Designing a minibinder for a barstar domain-containing protein from Veillonella

A surface that mixes nonpolar side chains with polar and charged ones poses a chemical problem: a binder must cover the greasy parts while giving each polar group it buries a partner in place of water. Such a site spans the helices, strands and loops of our target, a Veillonella protein containing a barstar (barnase inhibitor) domain. All structures and binding outcomes here are computed, and none is measured.

The target sequence, possibly one domain of the protein: MNYINKLTYVSYDGFMEMDNLRNNYDSVLELDCKDITTEDKFWFYFGLYFNFPTRVDNWAAFSDWMRDLAFWDRNKSILIIFKNIDELFCRNLTLQSLAMSVFWEEVLPYWENEVIKVTSGSMQPRQFDVYCVMSQYDDF

The starting binder, 87 residues long: SGKFRFIAQFLKFQMSGHEDLQRRFSAQARKLQALADNKISEEAGEKYLEEIREIIKEFAKIKGIPDEEAEEFFELVKKAFYKDINE

The predicted pose of the binder on its target:
Amino acid sequence: MNYINKLTYVSYDGFMEMDNLRNNYDSVLELDCKDITTEDKFWFYFGLYFNFPTRVDNWAAFSDWMRDLAFWDRNKSILIIFKNIDELFCRNLTLQSLAMSVFWEEVLPYWENEVIKVTSGSMQPRQFDVYCVMSQYDDF
Amino acid sequence: SGKFRFIAQFLKFQMSGHEDLQRRFSAQARKLQALADNKISEEAGEKYLEEIREIIKEFAKIKGIPDEEAEEFFELVKKAFYKDINE
Repeated sequence: MNYINKLTYVSYDGFMEMDNLRNNYDSVLELDCKDITTEDKFWFYFGLYFNFPTRVDNWAAFSDWMRDLAFWDRNKSILIIFKNIDELFCRNLTLQSLAMSVFWEEVLPYWENEVIKVTSGSMQPRQFDVYCVMSQYDDF
Repeated sequence: SGKFRFIAQFLKFQMSGHEDLQRRFSAQARKLQALADNKISEEAGEKYLEEIREIIKEFAKIKGIPDEEAEEFFELVKKAFYKDINE
């Protein structure tokens, strides 16, 4: 199985036209970034959804659990939708960029192809996509 | 891609709806990307980075982002460029 796991930026209007997007995945986590004002909340919401067995308080631990998922379904394809991505962490661009980089550099590539080598074939690749949706455009 | 390319795409996308600012940013980012792709030098990128810093500060004002957070983000952008050019 050859997957291409993508992190995609999409406009509000573009996203509203993707009626069938969610239907392509076994598991969909949809988050409103207006509600995610801190890194602790971000890690907490993911821990709830993916059943992390420990509290996460740093990005390295977050990435480790997201590349393990041992306490969650072994075979499900995954879609993560970040609505209002521009509001994440109270509009802190640095924190937003760091968070998305964890998915782009570590989590998505791991499940795309690295997992089979790292686990000597005991775990298989899975489709894992991230969509980052802008809030509705405001004219200033 | 590289780290700079990813971060530049992130910021360019955030500028959706601010076409003049986005266009100015894209022009400088393309020049930095070309320097990084060809491993030219950090020095060659200084003028383009200075323009990107001003663009980031301008965008931050529009979005109500504190100036100190805009400066912090600029340093992340600069680090990403240096990383890609030096590998």

The binder lays its first helix across the site, while helices 3 and 4 and the loop between them meet target R91, L93 and T94. Each candidate applies replacements to the running best, initially the starting design. Every replacement is in the binder, and target residues are marked as such.

Candidate 1. Q9→P + A34→V + A44→P alters helices 1, 2 and 3, at positions with no steady target contact. Per the model, binding moves sharply downward. The new residues make no steady contact either, but binder F6 loses target L7 and binder K63 loses its backbone hydrogen bond to target R91. Proline cannot donate a helical hydrogen bond, so the prolines may distort the scaffold.

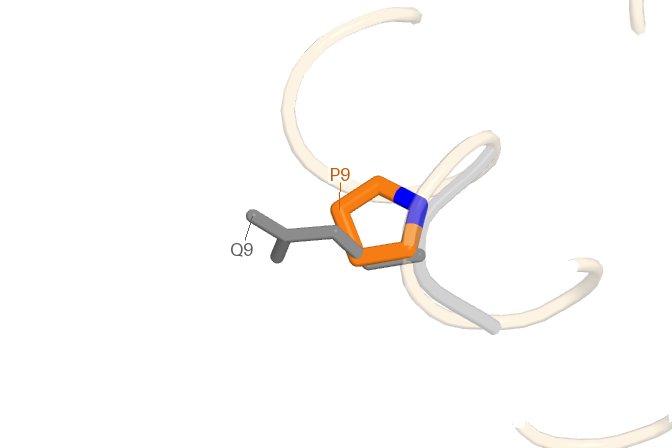
Q9→P, with no target residue near enough to draw; close-ups show old side chains in gray, new ones in orange and target residues in blue. Each close-up shows one of several predicted models, with close polar atoms joined by dashes; a bond that most other predictions lack is treated as absent in the text.

Candidate 2. In K3→N + F13→Q + K63→Y, K3 of helix 1 hydrogen-bonds to target S101 and forms a salt bridge with target E105. F13 rests on target Y9, V10 and M134, and K63 makes a backbone hydrogen bond with target R91. The complex is likely far looser than with the running best. The model cannot place this binder reliably, perhaps because a charge pair and an aromatic contact are removed together.

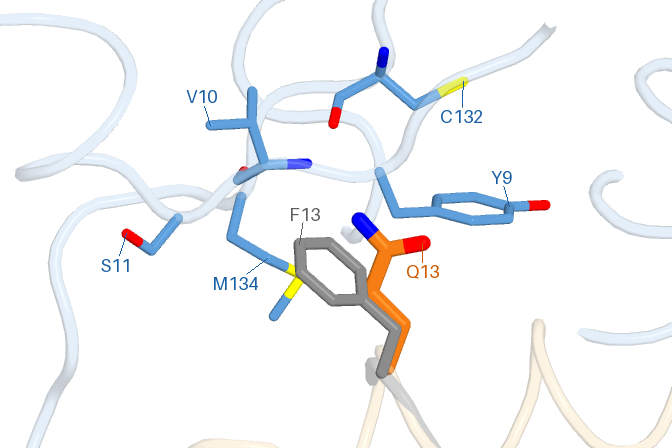
F13→Q, overlaid on the earlier design's pose, beside target Y9, V10 and M134.

Candidate 3. S1→G + I65→T changes the first residue, which grazes target W104, and a loop isoleucine lying against target R91 and L93. The predicted grip loosens greatly. G1 has no steady contact, T65 only brushes target R91, and the binder K63 hydrogen bond disappears. Threonine is probably too small and polar to cover the target's leucine.

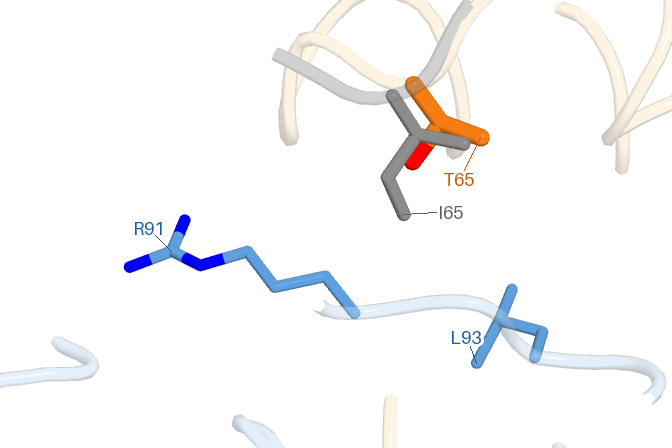
I65→T beside target R91 and L93.

Candidate 4. I62→L + L76→Q involves I62 of helix 3, without steady target contact, and L76 of helix 4, which sits on target T94. Binding is predicted to weaken. L62 stays off the interface and Q76 hardly reaches target T94, although binder I7 gains target S97. An amide may be a poor substitute for leucine against the threonine's methyl group.

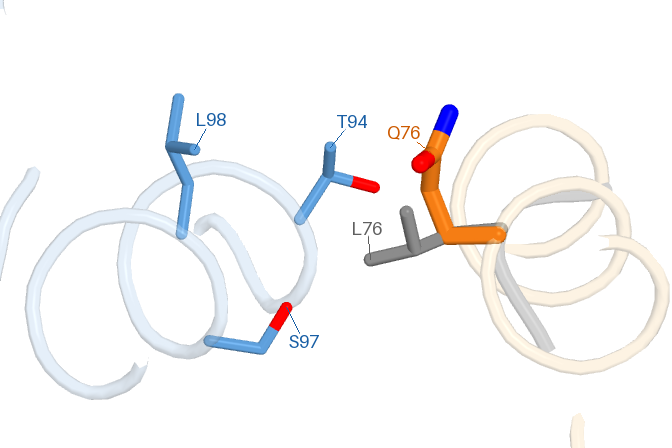
L76→Q near target T94, S97 and L98.

Candidate 5. Q9→D + Q14→M + G17→P changes helix 1 and the following loop. Q9 has no steady contact, Q14 lies on target D86 and hydrogen-bonds to target Q96, and G17 skims target Y137. Per the model, binding moves upward, and these replacements become part of the running best. D9 grazes target Y9, M14 packs against target I85 and D86, and P17 meets target M134. Binder F13 also gains target I85 and C132. The added nonpolar packing plausibly outweighs the lost hydrogen bond.

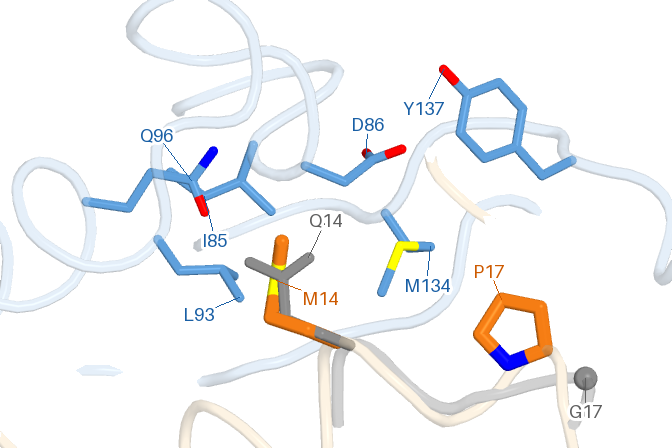
Q14→M + G17→P among target I85, D86, Q96 and M134.

Candidate 6. M14→Q + E72→H exchanges the methionine on target I85 and D86, along with a helix 4 glutamate on target T94. The complex is likely much looser than with the running best. Q14 recovers the bond to target Q96 and touches target D86 and L93, and H72 keeps target T94. However, both position 14 and binder F13 lose target I85, and F13 also loses target C132. This supports a role for nonpolar packing at 14, though H72 may share the blame.

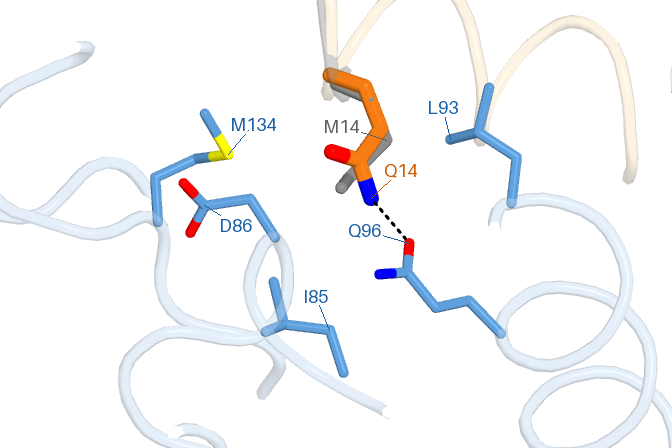
M14→Q near target I85, D86, L93 and Q96.

Candidate 7. In F6→Q + E72→R + L76→P, F6 of helix 1 nestles against target M100, S101 and W104, while E72 and L76 rest on target T94. The computed grip loosens drastically. No dependable binding arrangement emerges. Losing a ring from a hydrophobic patch, reversing a charge and putting proline into helix 4 could each contribute.

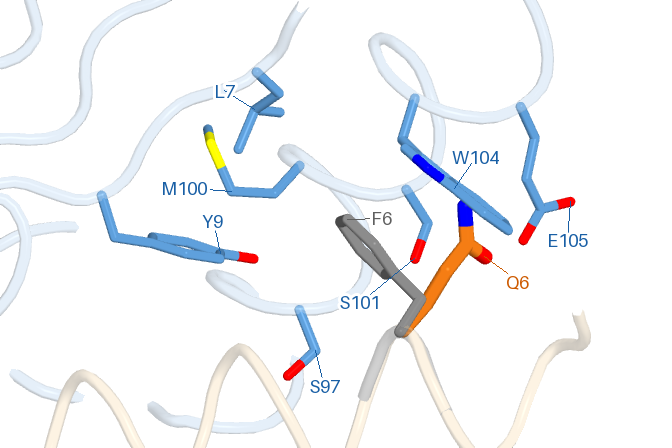
F6→Q, overlaid on the earlier design's pose, near target M100, S101 and W104.

Candidate 8. L11→N + E69→Q concerns light contacts: L11 of helix 1 with target L93, and E69 of helix 4 with target N92 and T94. Binding is expected to weaken greatly. N11 has no steady contact, Q69 behaves like the glutamate, and binder P17 leaves target M134. These small shifts hardly explain the outcome; asparagine may destabilize helix 1.

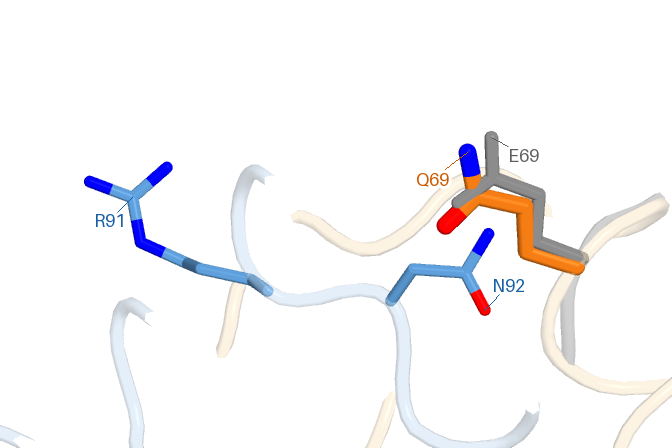
E69→Q beside target R91 and N92.

Candidate 9. In F10→L + F13→L + L76→R, F10 of helix 1 covers target Y9, Q96 and S97. F13 covers target Y9, V10, I85, C132 and M134, and L76 touches target T94. Per the model, binding moves steeply downward. The binder's position becomes uncertain. Leucines may not reproduce the flat faces of the rings, and arginine puts a charge where there was nonpolar packing.

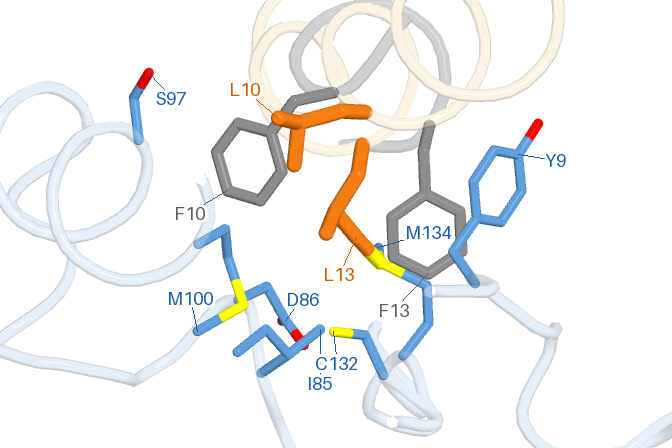
F10→L + F13→L near target Y9, I85, S97 and M134.

Candidate 10. F13→W + F73→H changes the ring spanning target Y9, V10, I85, C132 and M134, and a helix 4 ring that lies on target L93 while its backbone bonds to target T94. The complex is likely far looser than with the running best. W13 trades target I85 and C132 for target S11. H73 keeps its contacts and adds hydrogen bonding to target T94. Tryptophan may be too bulky, or histidine too polar beside the leucine.

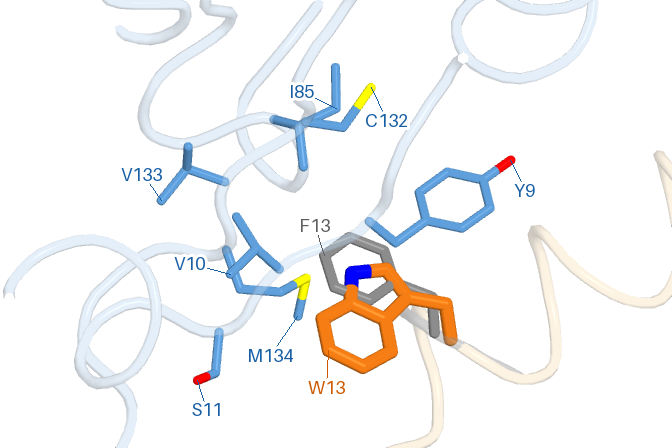
F13→W among target Y9, V10, S11, I85 and M134.

Candidate 11. F13→Y + M14→I + P17→A alters the same F13 ring, the methionine on target I85 and D86, and the proline on target M134. The predicted grip neither tightens nor loosens, and the running best stands. Y13 preserves the ring's packing and hydrogen-bonds to the target backbone at V10, C132, V133 and M134. I14 retains only target D86, and A17 has no steady contact. Gains and losses may cancel.

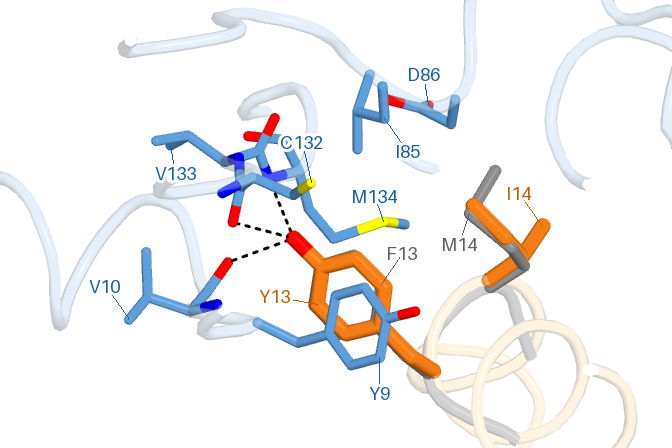
F13→Y + M14→I beside target V10, D86, C132, V133 and M134.

Candidate 12. F10→H + R23→K changes the ring over target Y9, Q96 and S97, and a helix 2 arginine without steady target contact. Binding is predicted to strengthen, so both replacements join the running best. H10 packs against target Y9 and Q96 and hydrogen-bonds to both, while K23 stays off the interface. Binder M14 gains target Y9, L93 and M134, as binder F13 gives up target V10, I85 and C132. Histidine probably suits this spot by pairing a flat ring with polar nitrogens, though it is not tested alone.

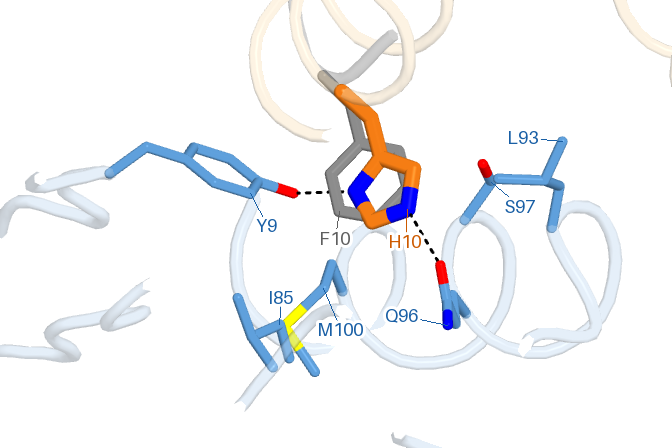
F10→H near target Y9, Q96 and S97.

Candidate 13. K3→P + E72→L exchanges the lysine bonded to target S101 and E105, and the glutamate on target T94. Per the model, binding moves downward. P3 merely skims target W104, and L72 scarcely meets target T94. The missing salt bridge and hydrogen bond are a plausible cost, with no new packing to repay it.

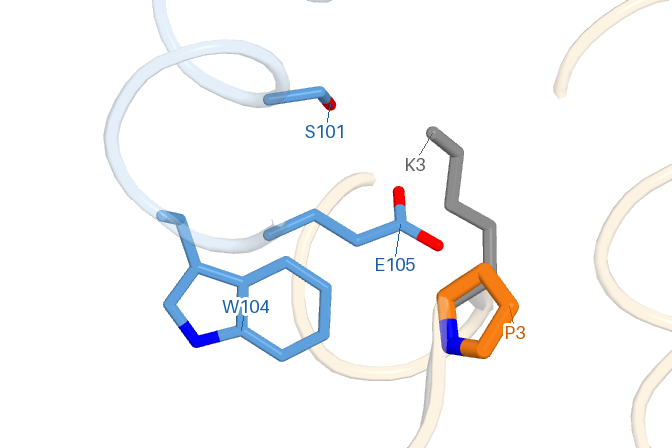
K3→P near target S101, W104 and E105.

Candidate 14. In F6→Y + P17→I + F73→L, F6 contacts target L7, M100, S101 and W104, P17 now rests on target Y137, and F73 engages target L93 and T94. The complex is likely much looser than with the running best. Y6 keeps only target L7 and W104, I17 has no steady contact, and L73 packs on target L93 and T94 without the backbone bond. Binder K3 also loses its polar bonds. The added hydroxyl may fit poorly and shift helix 1.

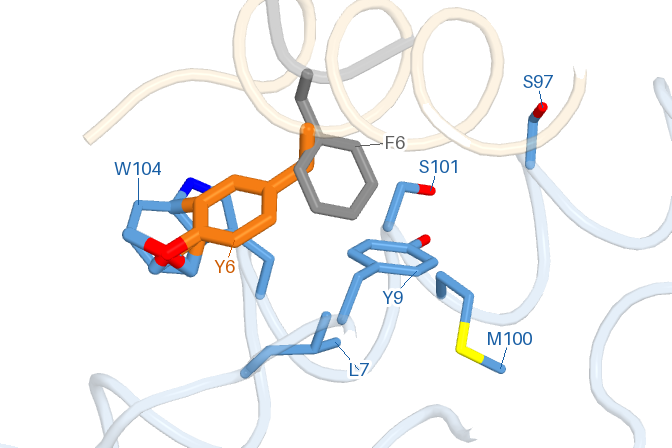
F6→Y among target L7, M100, S101 and W104.

Candidate 15. In M14→Y + P17→T + E69→D, M14 lies on target Y9, D86, L93 and M134, P17 lies on target Y137, and E69 grazes target N92 and T94. The modelled grip loosens greatly. Y14 keeps those partners and bonds to target Q96, but binder H10 loses that same residue. T17 only brushes target D138, and D69 changes little. Tyrosine may be displacing the histidine from its partner.

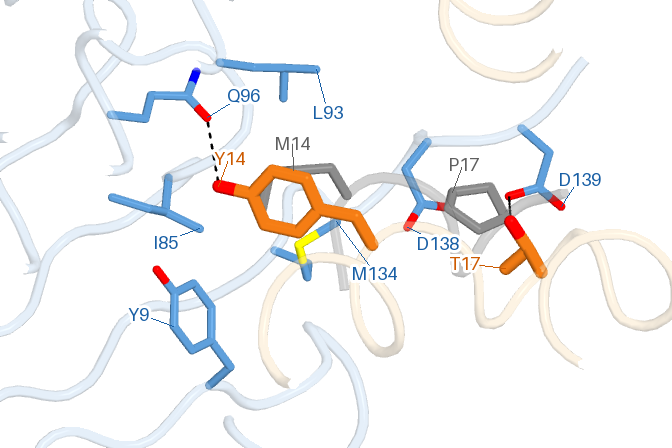
M14→Y + P17→T near target Y9, Q96, M134 and D138.

Candidate 16. F6→V + E72→T changes the ring on target L7, M100, S101 and W104, and the glutamate on target T94. Binding is expected to weaken sharply. V6 reaches only target S101 and W104, and T72 hardly meets target T94. Despite some new packing elsewhere, binder K3 loses its bond to target S101 and binder I65 leaves target R91. Valine is probably too short to fill the ring's place.

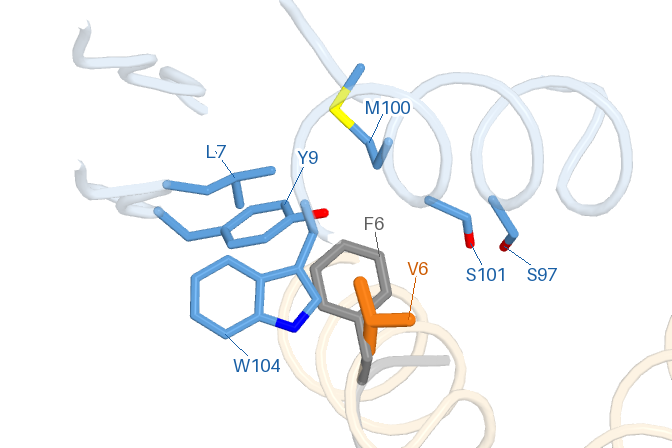
F6→V near target L7, M100, S101 and W104.

Candidate 17. In K63→E + E72→R + L76→N, K63 makes a backbone bond with target R91 but brings a like charge close to it, and E72 and L76 rest on target T94. Per the model, binding moves downward. E63 forms a salt bridge with target R91, yet R72 and N76 only graze target T94. Binder I65 loses target R91, and binder K3 loses its bond to target S101 and its packing on target E105. The new charge pair apparently cannot offset these losses.

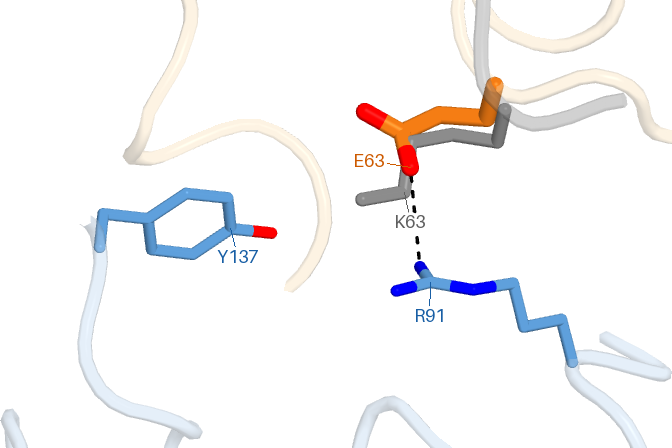
K63→E near target R91 and Y137.

Candidate 18. G2→F + F6→M + E72→T alters a glycine that skims target W104, the ring on target L7, M100, S101 and W104, and the glutamate on target T94. The complex is likely no different in strength from the running best, which is retained. F2 reaches target L98 and S101, M6 meets target Y9, S101 and W104, and T72 touches target T94 lightly. Binder K3 trades its salt bridge and S101 bond for packing on target W104 and a backbone bond with target E105. Since T72 also appears in candidate 16, the better result here likely comes from methionine's reach, the added ring, or both.

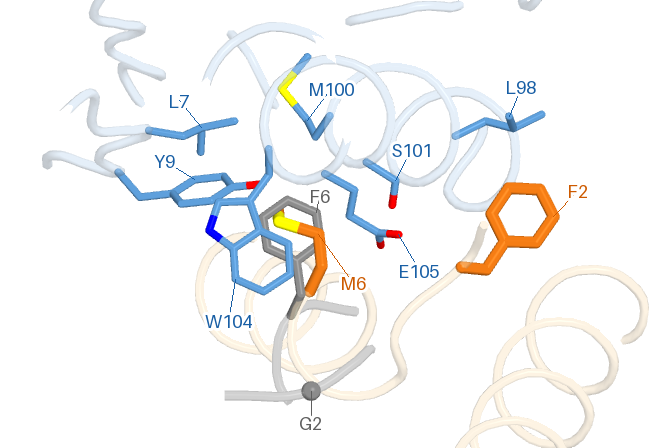
G2→F + F6→M near target Y9, L98, S101 and W104.

The best design overall is candidate 12, which carries Q9→D + F10→H + Q14→M + G17→P + R23→K. It is predicted to bind far better than the starting design, and its interface is modelled with confidence.

The final sequence: SGKFRFIADHLKFMMSPHEDLQKRFSAQARKLQALADNKISEEAGEKYLEEIREIIKEFAKIKGIPDEEAEEFFELVKKAFYKDINE

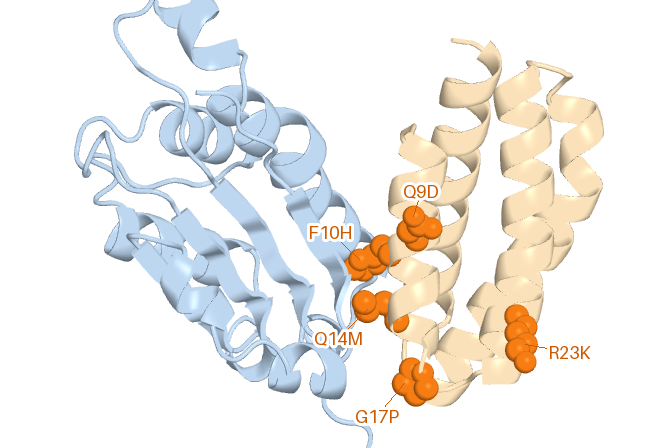
The final complex, with the target pale blue, the binder pale orange and side chains that differ from the start as orange spheres.

What does this target want? Because replacements come in groups, the preferences at single positions are inferences. Along binder helix 1, the predictions favor lysine at 3 facing target S101 and E105, and a large nonpolar side chain at 6, preferably phenylalanine, against target L7, M100 and W104. They favor histidine at 10 to bond with target Y9 and Q96, phenylalanine or perhaps tyrosine at 13 on target Y9, and flexible methionine at 14 reaching target Y9, D86, L93 and M134. Proline suits the loop at 17.

Around target R91, L93 and T94, the predictions favor keeping nonpolar side chains at binder L11, F59, I65, F73 and L76, together with E72 and the backbone bond from K63. They disfavor prolines within helices, small or polar substitutes at the hydrophobic contacts, and extra bulk at 13 or 14. A new hydrogen bond or salt bridge is not enough to improve predicted binding when it costs the packing around it.